The starting design was a 69-residue minibinder against a DUF433 domain-containing protein from Nitrospiria, and it sat with its second and third helices across a largely helical patch. All structures and outcomes here were computed, so the binding calls describe predicted interfaces with no experiment behind them.

Target sequence: MDVFPGITMTPNICNGKPCVAGTTVDVATVVGILGIGKSFTDVQEALNLTYEQVLAALKYASYVTDHLPLRMPSGNSSHRTE

Starting binder: SVEEIIANYQKEYRRKFEEFGGGKEETAVAGLSMLRNILIKYRDTLSPEEKRLVMRVAFKLIVAFLESN

Predicted complex (target, then binder):
């Protein structure tokens, strides 16, 4: 079920996108909101996440960019707004 | 060049860390904002591979600082 510690990809949750386990919040949402300048506390309160869950999303983003082939996208533009 | 972008990112990340008095979370938010700005500014200049390299460097640095003690 978890594809990475604290992260799941379930077809009927987040349309199969990587999400914080036990929630419907996808990794791209967490990273994107931090990237526009919201604090960790603001993201945690707005999305009802723990610090560890926010950290898990960031760790997953790091893992994807470090371990997967360049042509195999994961965490959908989670670090940019185009 | 992508090498210059990366070197500057790492330098600015450490500078932000000092500016925030060692504030890991504040620095991480700034680092993500800087990454976003780079990807917007160089959208048409960097290749997909170069964009991924910049992202890899940024995320590894952010996580490393968040986990450091």
């Amino acid at each position: 079920m978890d594809v990475f510690p604290g992260i799941t990809m379930t077809p009927n949750i987040c349309n199969g996108k990587p999400c914080v386990a036990g929630t419907t919040v996808d990794v791209a949402t967490v990273v994107g909101i931090l990237g526009i300048g919201k604090s960790f506390t603001d993201v945690q309160e707005a999305l009802n996440l723990t610090y560890e869950q926010v950290l898990a999303a960031l760790k997953y983003a790091s893992y994807v960019t470090d371990h997967l082939p360049l042509r195999m996208p994961s965490g959908n533009s989670s670090h940019r707004t185009e | 060049s992508v090498e210059e972008i990366i070197a500057n990112y790492q330098k600015e990340y450490r500078r932000k860390f000092e500016e925030f008095g060692g504030g890991k979370e504040e620095t991480a938010v700034a680092g993500l904002s800087m990454l976003r700005n780079i990807l917007i500014k160089y959208r048409d200049t960097l290749s997909p591979e170069e964009k991924r390299l910049v992202m890899r460097v940024a995320f590894k640095l952010i996580v490393a600082f968040l986990e450091s003690n």

On helix 2, binder Glu25, Ala28 and Val29 gathered around target Phe40, binder Leu32 met target Leu34, and binder Arg36 reached the target's tail. On helix 3, binder Phe59 and Val63 lay along the target helix spanning Leu58 to Thr65. Binder Arg56 and Lys60 formed salt bridges with target Asp66, as binder Glu67 did with target Lys59. Each mutant was compared with its parent, the best design up to that point, and all substitutions were in the binder.

## A28V and E49L

Under A28V and E49L, the predicted interface became far weaker. The mutant could not be placed reliably on the target. Binder Ala28 had rested against target Phe40 while binder Glu49 had no stable partner, so crowding by the branched valine seemed the likelier cause, though it was not tested alone.

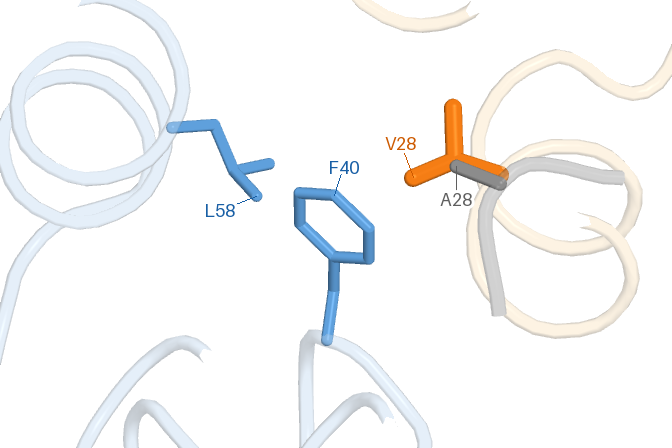
A28V beside target Phe40 and Leu58, with the old side chain gray, the new one orange and target residues blue. In every panel, a dashed line is a polar contact in that particular model; the discussion ignores those that don't recur across predictions.

## A28V and R36A

A28V was next evaluated with R36A, and the computed call was strongly unfavorable. No dependable binding arrangement emerged. Besides adding bulk beside target Phe40, the pair removed the arginine that had hydrogen-bonded to target Thr81, and either change could have done the damage.

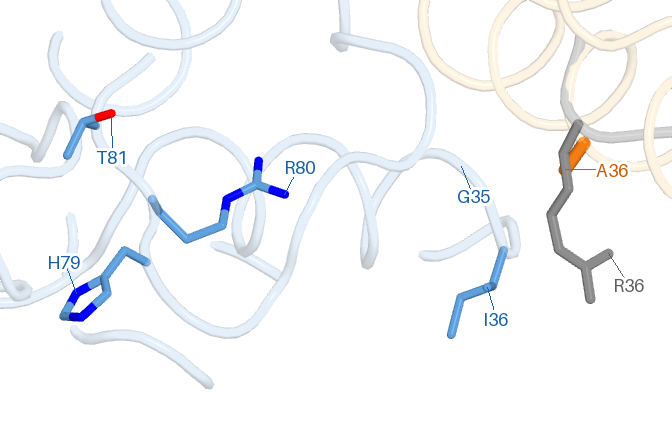
R36A with target Gly35, Ile36 and Thr81.

## A28G and R56H

The predicted effect of A28G with R56H on binding was unfavorable. Glycine gave up the contact with target Phe40. Binder His56 hydrogen-bonded to target Thr65 and Asp66, but the salt bridges from binder positions 56 and 60 disappeared. Losing the methyl group, the charge pairing or both may have been responsible.

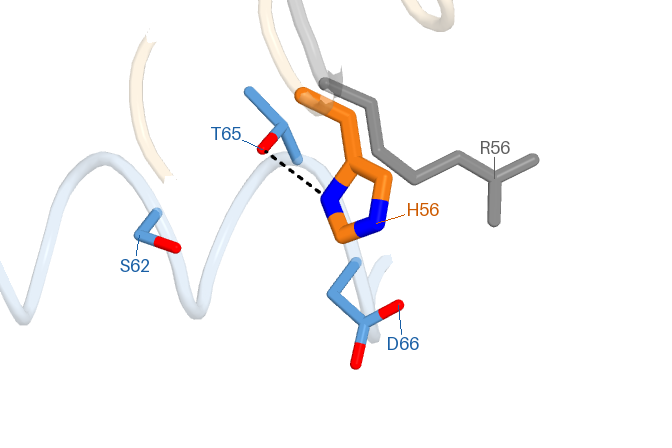
R56H with target Ser62, Thr65 and Asp66.

## F65L

With F65L, the modelled interface grew stronger, and this mutant became the parent. Neither side chain at this helix 3 position touched the target consistently. Elsewhere, binder Ser33 gained a hydrogen bond to the backbone of target Gly35, and binder Arg36 and Met55 settled against target Ile36 and Thr65, respectively, while binder Lys60 lost its packing against target Asp66. The benefit was probably indirect, perhaps a shift in how the helices sat.

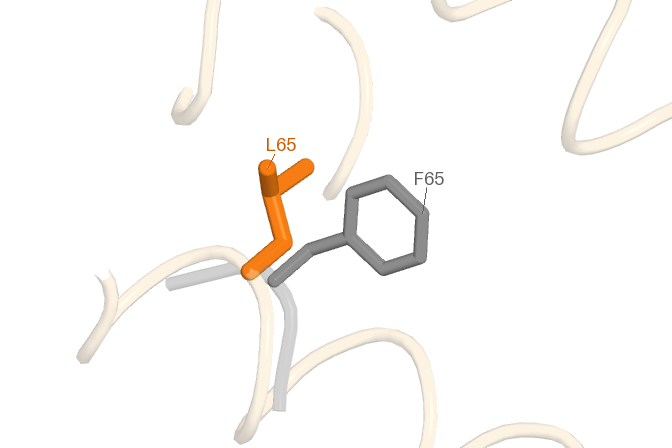
F65L, with no target residue near enough to draw.

## E25W and A28Y

The call on E25W with A28Y was strongly unfavorable for predicted binding. Binder Glu25 had lain against target Phe40 and Tyr51, with binder Ala28 also on that phenylalanine, but the mutant found no convincing fit. Large rings a helical turn apart probably needed more room than this aromatic patch offered.

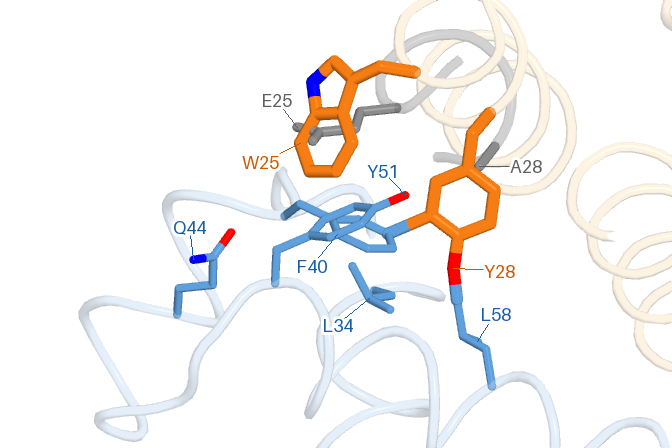
E25W and A28Y with target Leu34, Phe40 and Tyr51.

## E25D

E25D came out as unfavorable for computed binding. The aspartate still touched target Phe40 and Tyr51 and even added a hydrogen bond to the tyrosine, while binder Arg56 lost its packing against target Thr65. Glutamate's extra methylene may have covered the rings better, although the contacts did not clearly explain the drop.

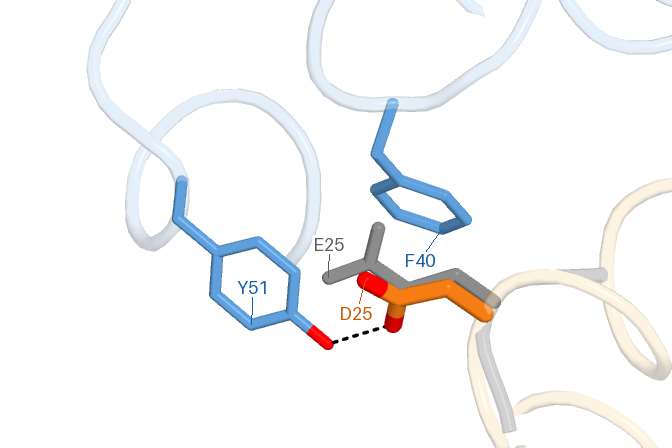
E25D beside target Phe40 and Tyr51.

## L39G and F59Y

Under L39G and F59Y, the interface was predicted to weaken. Binder Tyr59 stayed against target Ala61, Ser62 and Thr65 but lost target Val31, and binder Arg56 no longer packed against that threonine. A hydroxyl may have suited this partly nonpolar spot poorly. Binder Leu39 had no regular partner in the parent, but glycine there could have destabilized helix 2.

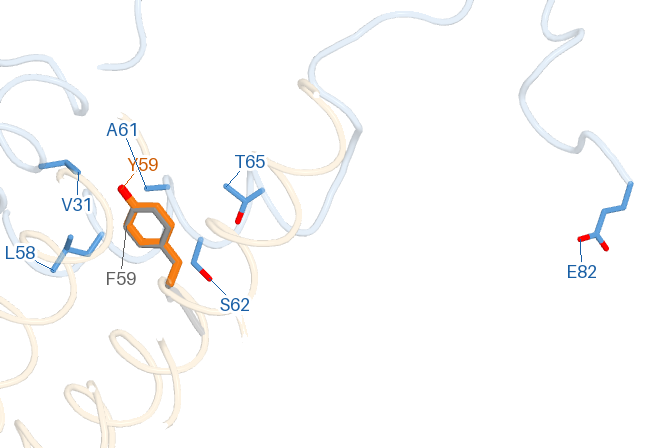
F59Y among target Val31, Ala61, Ser62 and Thr65.

## V29L

V29L was assessed alone, and the prediction was strongly unfavorable. Binder Val29 had fitted against target Gly37 and Phe40, where a loop meets a helix, whereas the mutant had no trustworthy placement. Since both side chains are hydrophobic, leucine's length or shape was the likely problem.

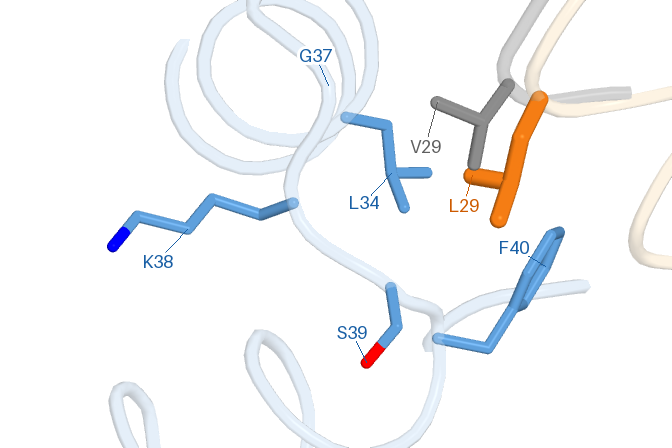
V29L with target Gly37, Lys38 and Phe40.

## S33K and R43E

S33K with R43E had essentially no effect on predicted binding, and the parent was kept. Binder Lys33 exchanged serine's hydrogen bond to the target Gly35 backbone for packing against target Gly37, and binder Pro48 picked up target Arg71. Binder position 43 made no lasting contact either way. The gains and losses may have cancelled.

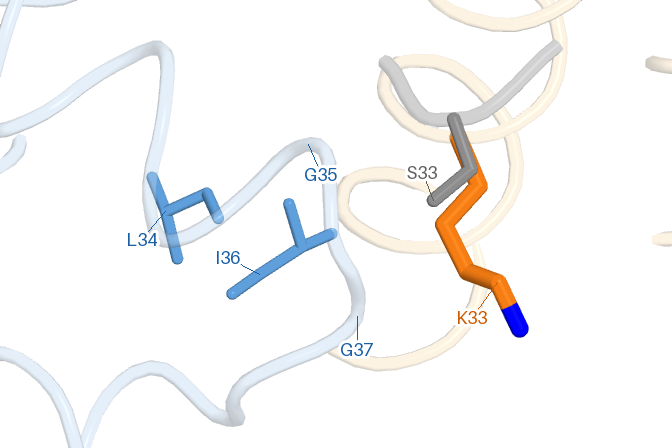
S33K alongside target Leu34 through Gly37.

## R36V

R36V made the modelled interface far weaker. Binder Arg36 had leaned on target Ile36, and with valine the binder's position became uncertain. Arginine's long chain can pack as well as carry charge, and valine may have lacked the reach or suited the helix less well.

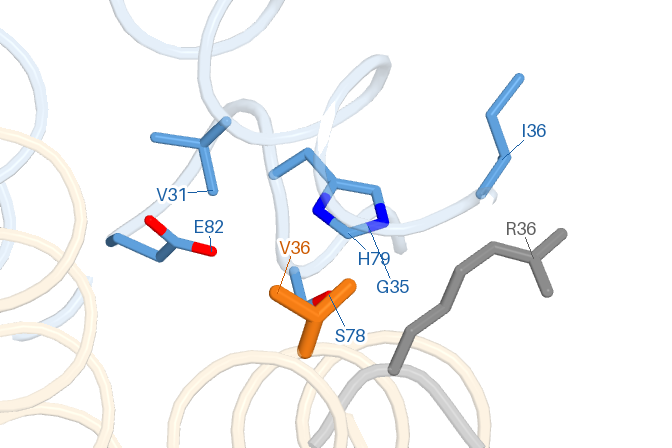
R36V laid onto the parent's pose, near target Val31, Gly35 and Ile36.

## S33V and R52I

S33V and R52I were evaluated together, and the computed call was favorable, so both were carried forward. Binder Val33 nestled against target Gly35 in place of serine's hydrogen bond. Binder Ile52 replaced arginine's hydrogen bond to the target Thr65 backbone with packing against target Leu68 and Leu70, a natural match for an aliphatic side chain.

Binder Glu49 also reached target Leu70, binder Arg56 now bonded to the target Thr65 backbone, and binder Lys60 regained its packing against target Asp66. Both substitutions traded a polar contact for a nonpolar one, and neither could be credited separately.

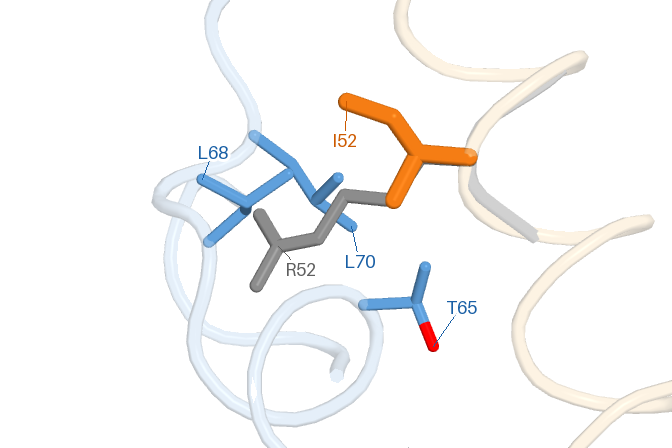
R52I with target Thr65, Leu68 and Leu70, the old binder laid onto the new pose.

## E25S

The expected effect of E25S on binding was unfavorable. Serine held on to target Phe40 but no longer reached target Tyr51. Together with E25D, this suggested that side-chain length mattered here.

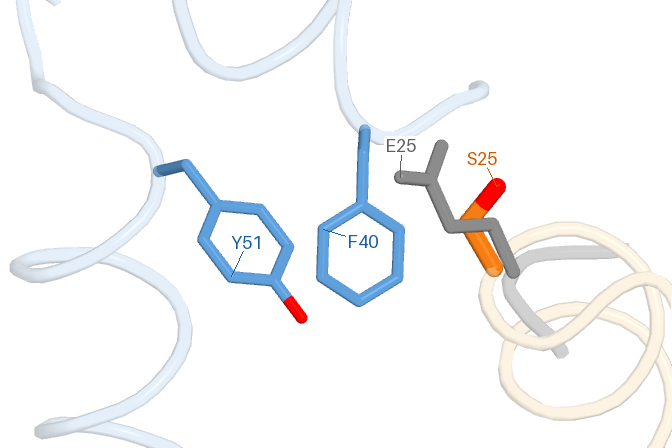
E25S next to target Phe40 and Tyr51.

## V63A

Under V63A, the computed interface became weaker. Binder Val63 had sat against target Leu58 and Lys59, while alanine only grazed target Ser62. The salt bridge from binder Glu67 to target Lys59 also went. New contacts elsewhere, including binder Leu66 on target Leu58, apparently did not make up for the missing bulk.

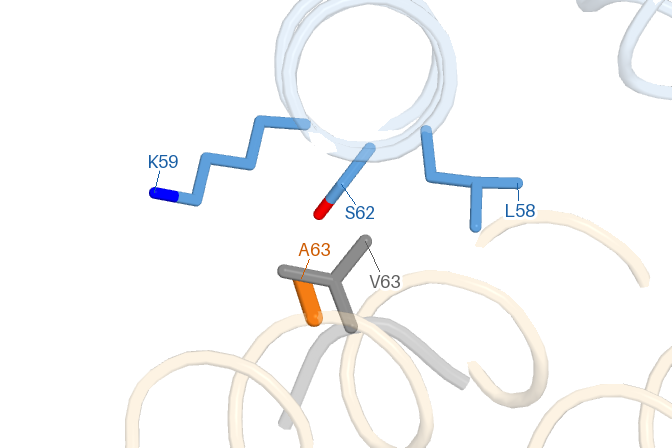
V63A with target Leu58, Lys59 and Ser62.

## R36I and R56Y

For R36I with R56Y, the verdict on predicted binding was strongly unfavorable. No reliable complex was obtained. The pair removed both the arginine lying on target Ile36 and the one linking target Thr65 and Asp66. Tyrosine could not have replaced that salt bridge, but its share of the loss remained unknown.

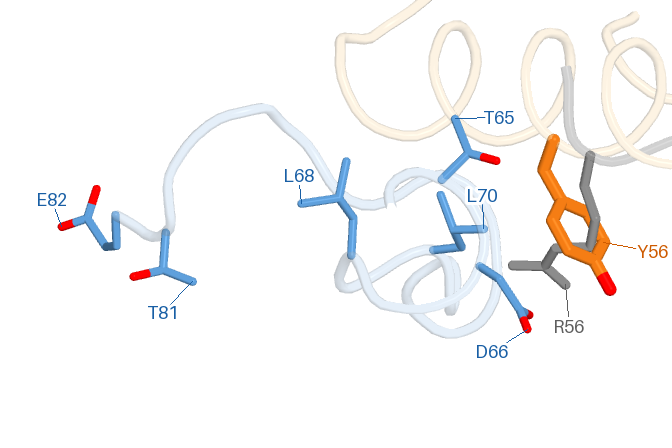
R56Y with target Thr65, Asp66, Leu68 and Leu70.

## A28V and R36I

A28V with R36I registered as strongly unfavorable for modelled binding. The binder again lacked a well-defined position. Its contacts with target Phe40 and Ile36 may both have suffered, consistent with earlier mutants carrying branched side chains at these helix 2 sites.

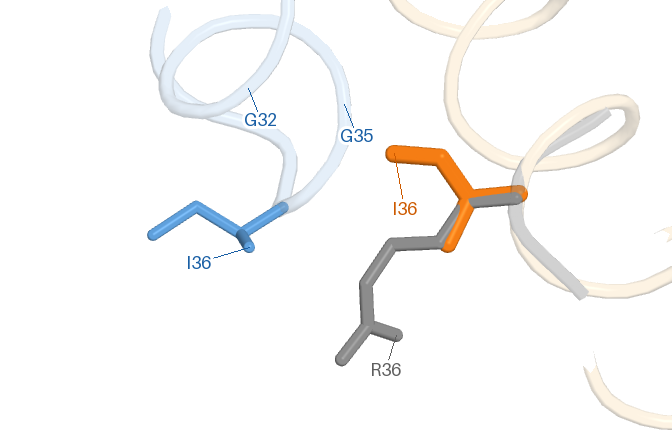
R36I laid onto the parent's pose, beside target Gly32, Gly35 and Ile36.

## G23D and K41E

With G23D and K41E, the predicted interface became neither stronger nor weaker, and the parent stayed. Binder positions 23, in a loop, and 41, in helix 2, had no persistent target contact before or after, which probably explained their tolerance of negative charge.

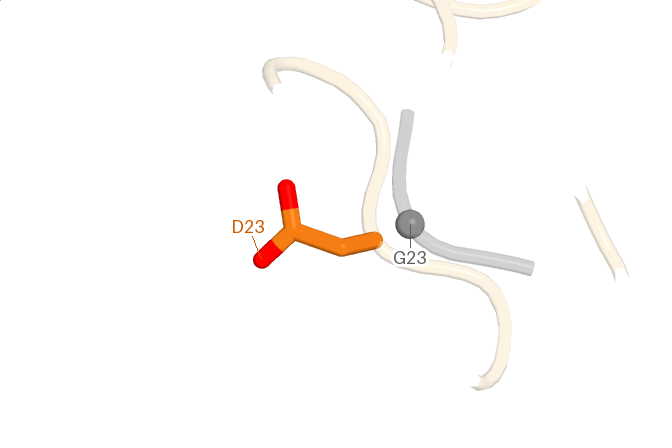
G23D, with no target residue within drawing range.

## L32Y and V63L

L32Y and V63L were assessed as a pair, and the predicted effect was unfavorable. Binder Tyr32 kept target Leu34 and added target Leu58, while binder Leu63 kept valine's partners and added target Ser62. Helix 2 gained further contacts, though binder Arg56 lost its packing against target Thr65. The contacts did not readily explain the result, but crowding around target Leu58 was one possibility.

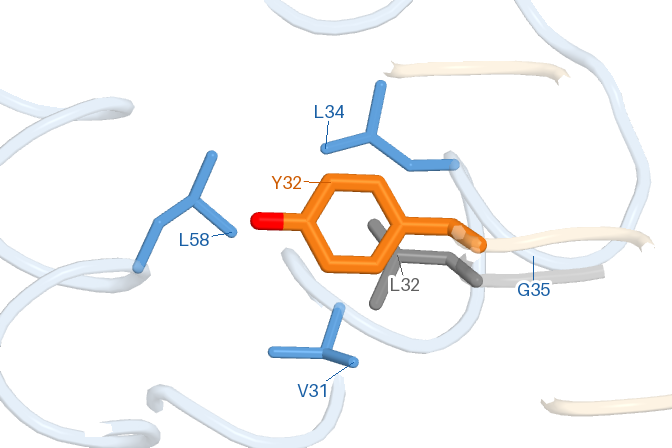
L32Y among target Val31, Leu34, Gly35 and Leu58.

## E49Q and V63W

The computed effect of E49Q with V63W on binding was unfavorable. Binder Gln49 let go of target Leu70, and binder Trp63 touched target Leu55, Lys59 and Ser62 but lost target Leu58. Binder Met55 came away from target Thr65, and binder Arg56 lost its salt bridge. The bulky indole may have displaced helix 3, though its effect was not isolated.

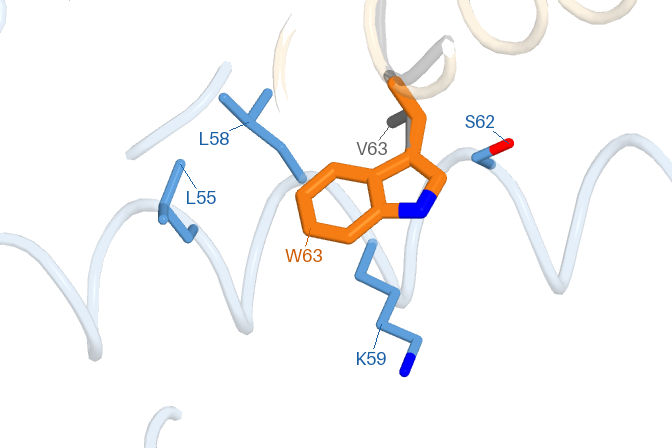
V63W with target Leu55, Leu58, Lys59 and Ser62.

## The final design and what the target wants

The best design overall carried S33V, R52I and F65L. It was predicted to bind far better than the start, with a confidently modelled interface.

Final binder: SVEEIIANYQKEYRRKFEEFGGGKEETAVAGLVMLRNILIKYRDTLSPEEKILVMRVAFKLIVALLESN

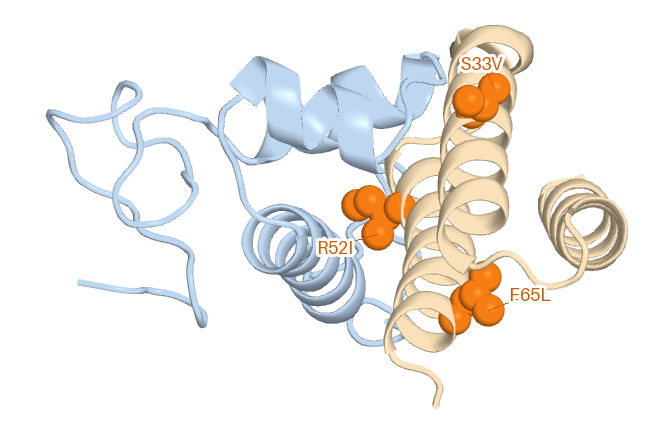
The whole final complex, with the target pale blue, the binder pale orange and side chains that differ from the start as orange spheres.

On helix 2, the predictions favored a close fit around target Phe40: small Ala28 and compact Val29 on the binder, with its Glu25 long enough to lie across target Tyr51 too. Binder Leu32, Val33 and the long Arg36 covered target Leu34 through Ile36.

On helix 3, they favored hydrophobic packing supported by charge pairs. Binder Ile52 met the target's loop leucines, binder Phe59 reached target Val31, medium-sized binder Val63 fitted target Leu58, and binder Leu66 touched target Phe40 and Leu55. The binder's positive Arg56 and Lys60 faced target Asp66, and its negative Glu67 faced target Lys59. Away from the contact surface, leucine was preferred to phenylalanine at binder position 65.

The predictions argued most clearly against leucine at binder position 29, valine at 36, and shorter side chains at 25 or 63. Replacing binder Ala28, Arg56 or Phe59, or adding bulk at 32 or 63, also looked risky, though that evidence came only from paired substitutions.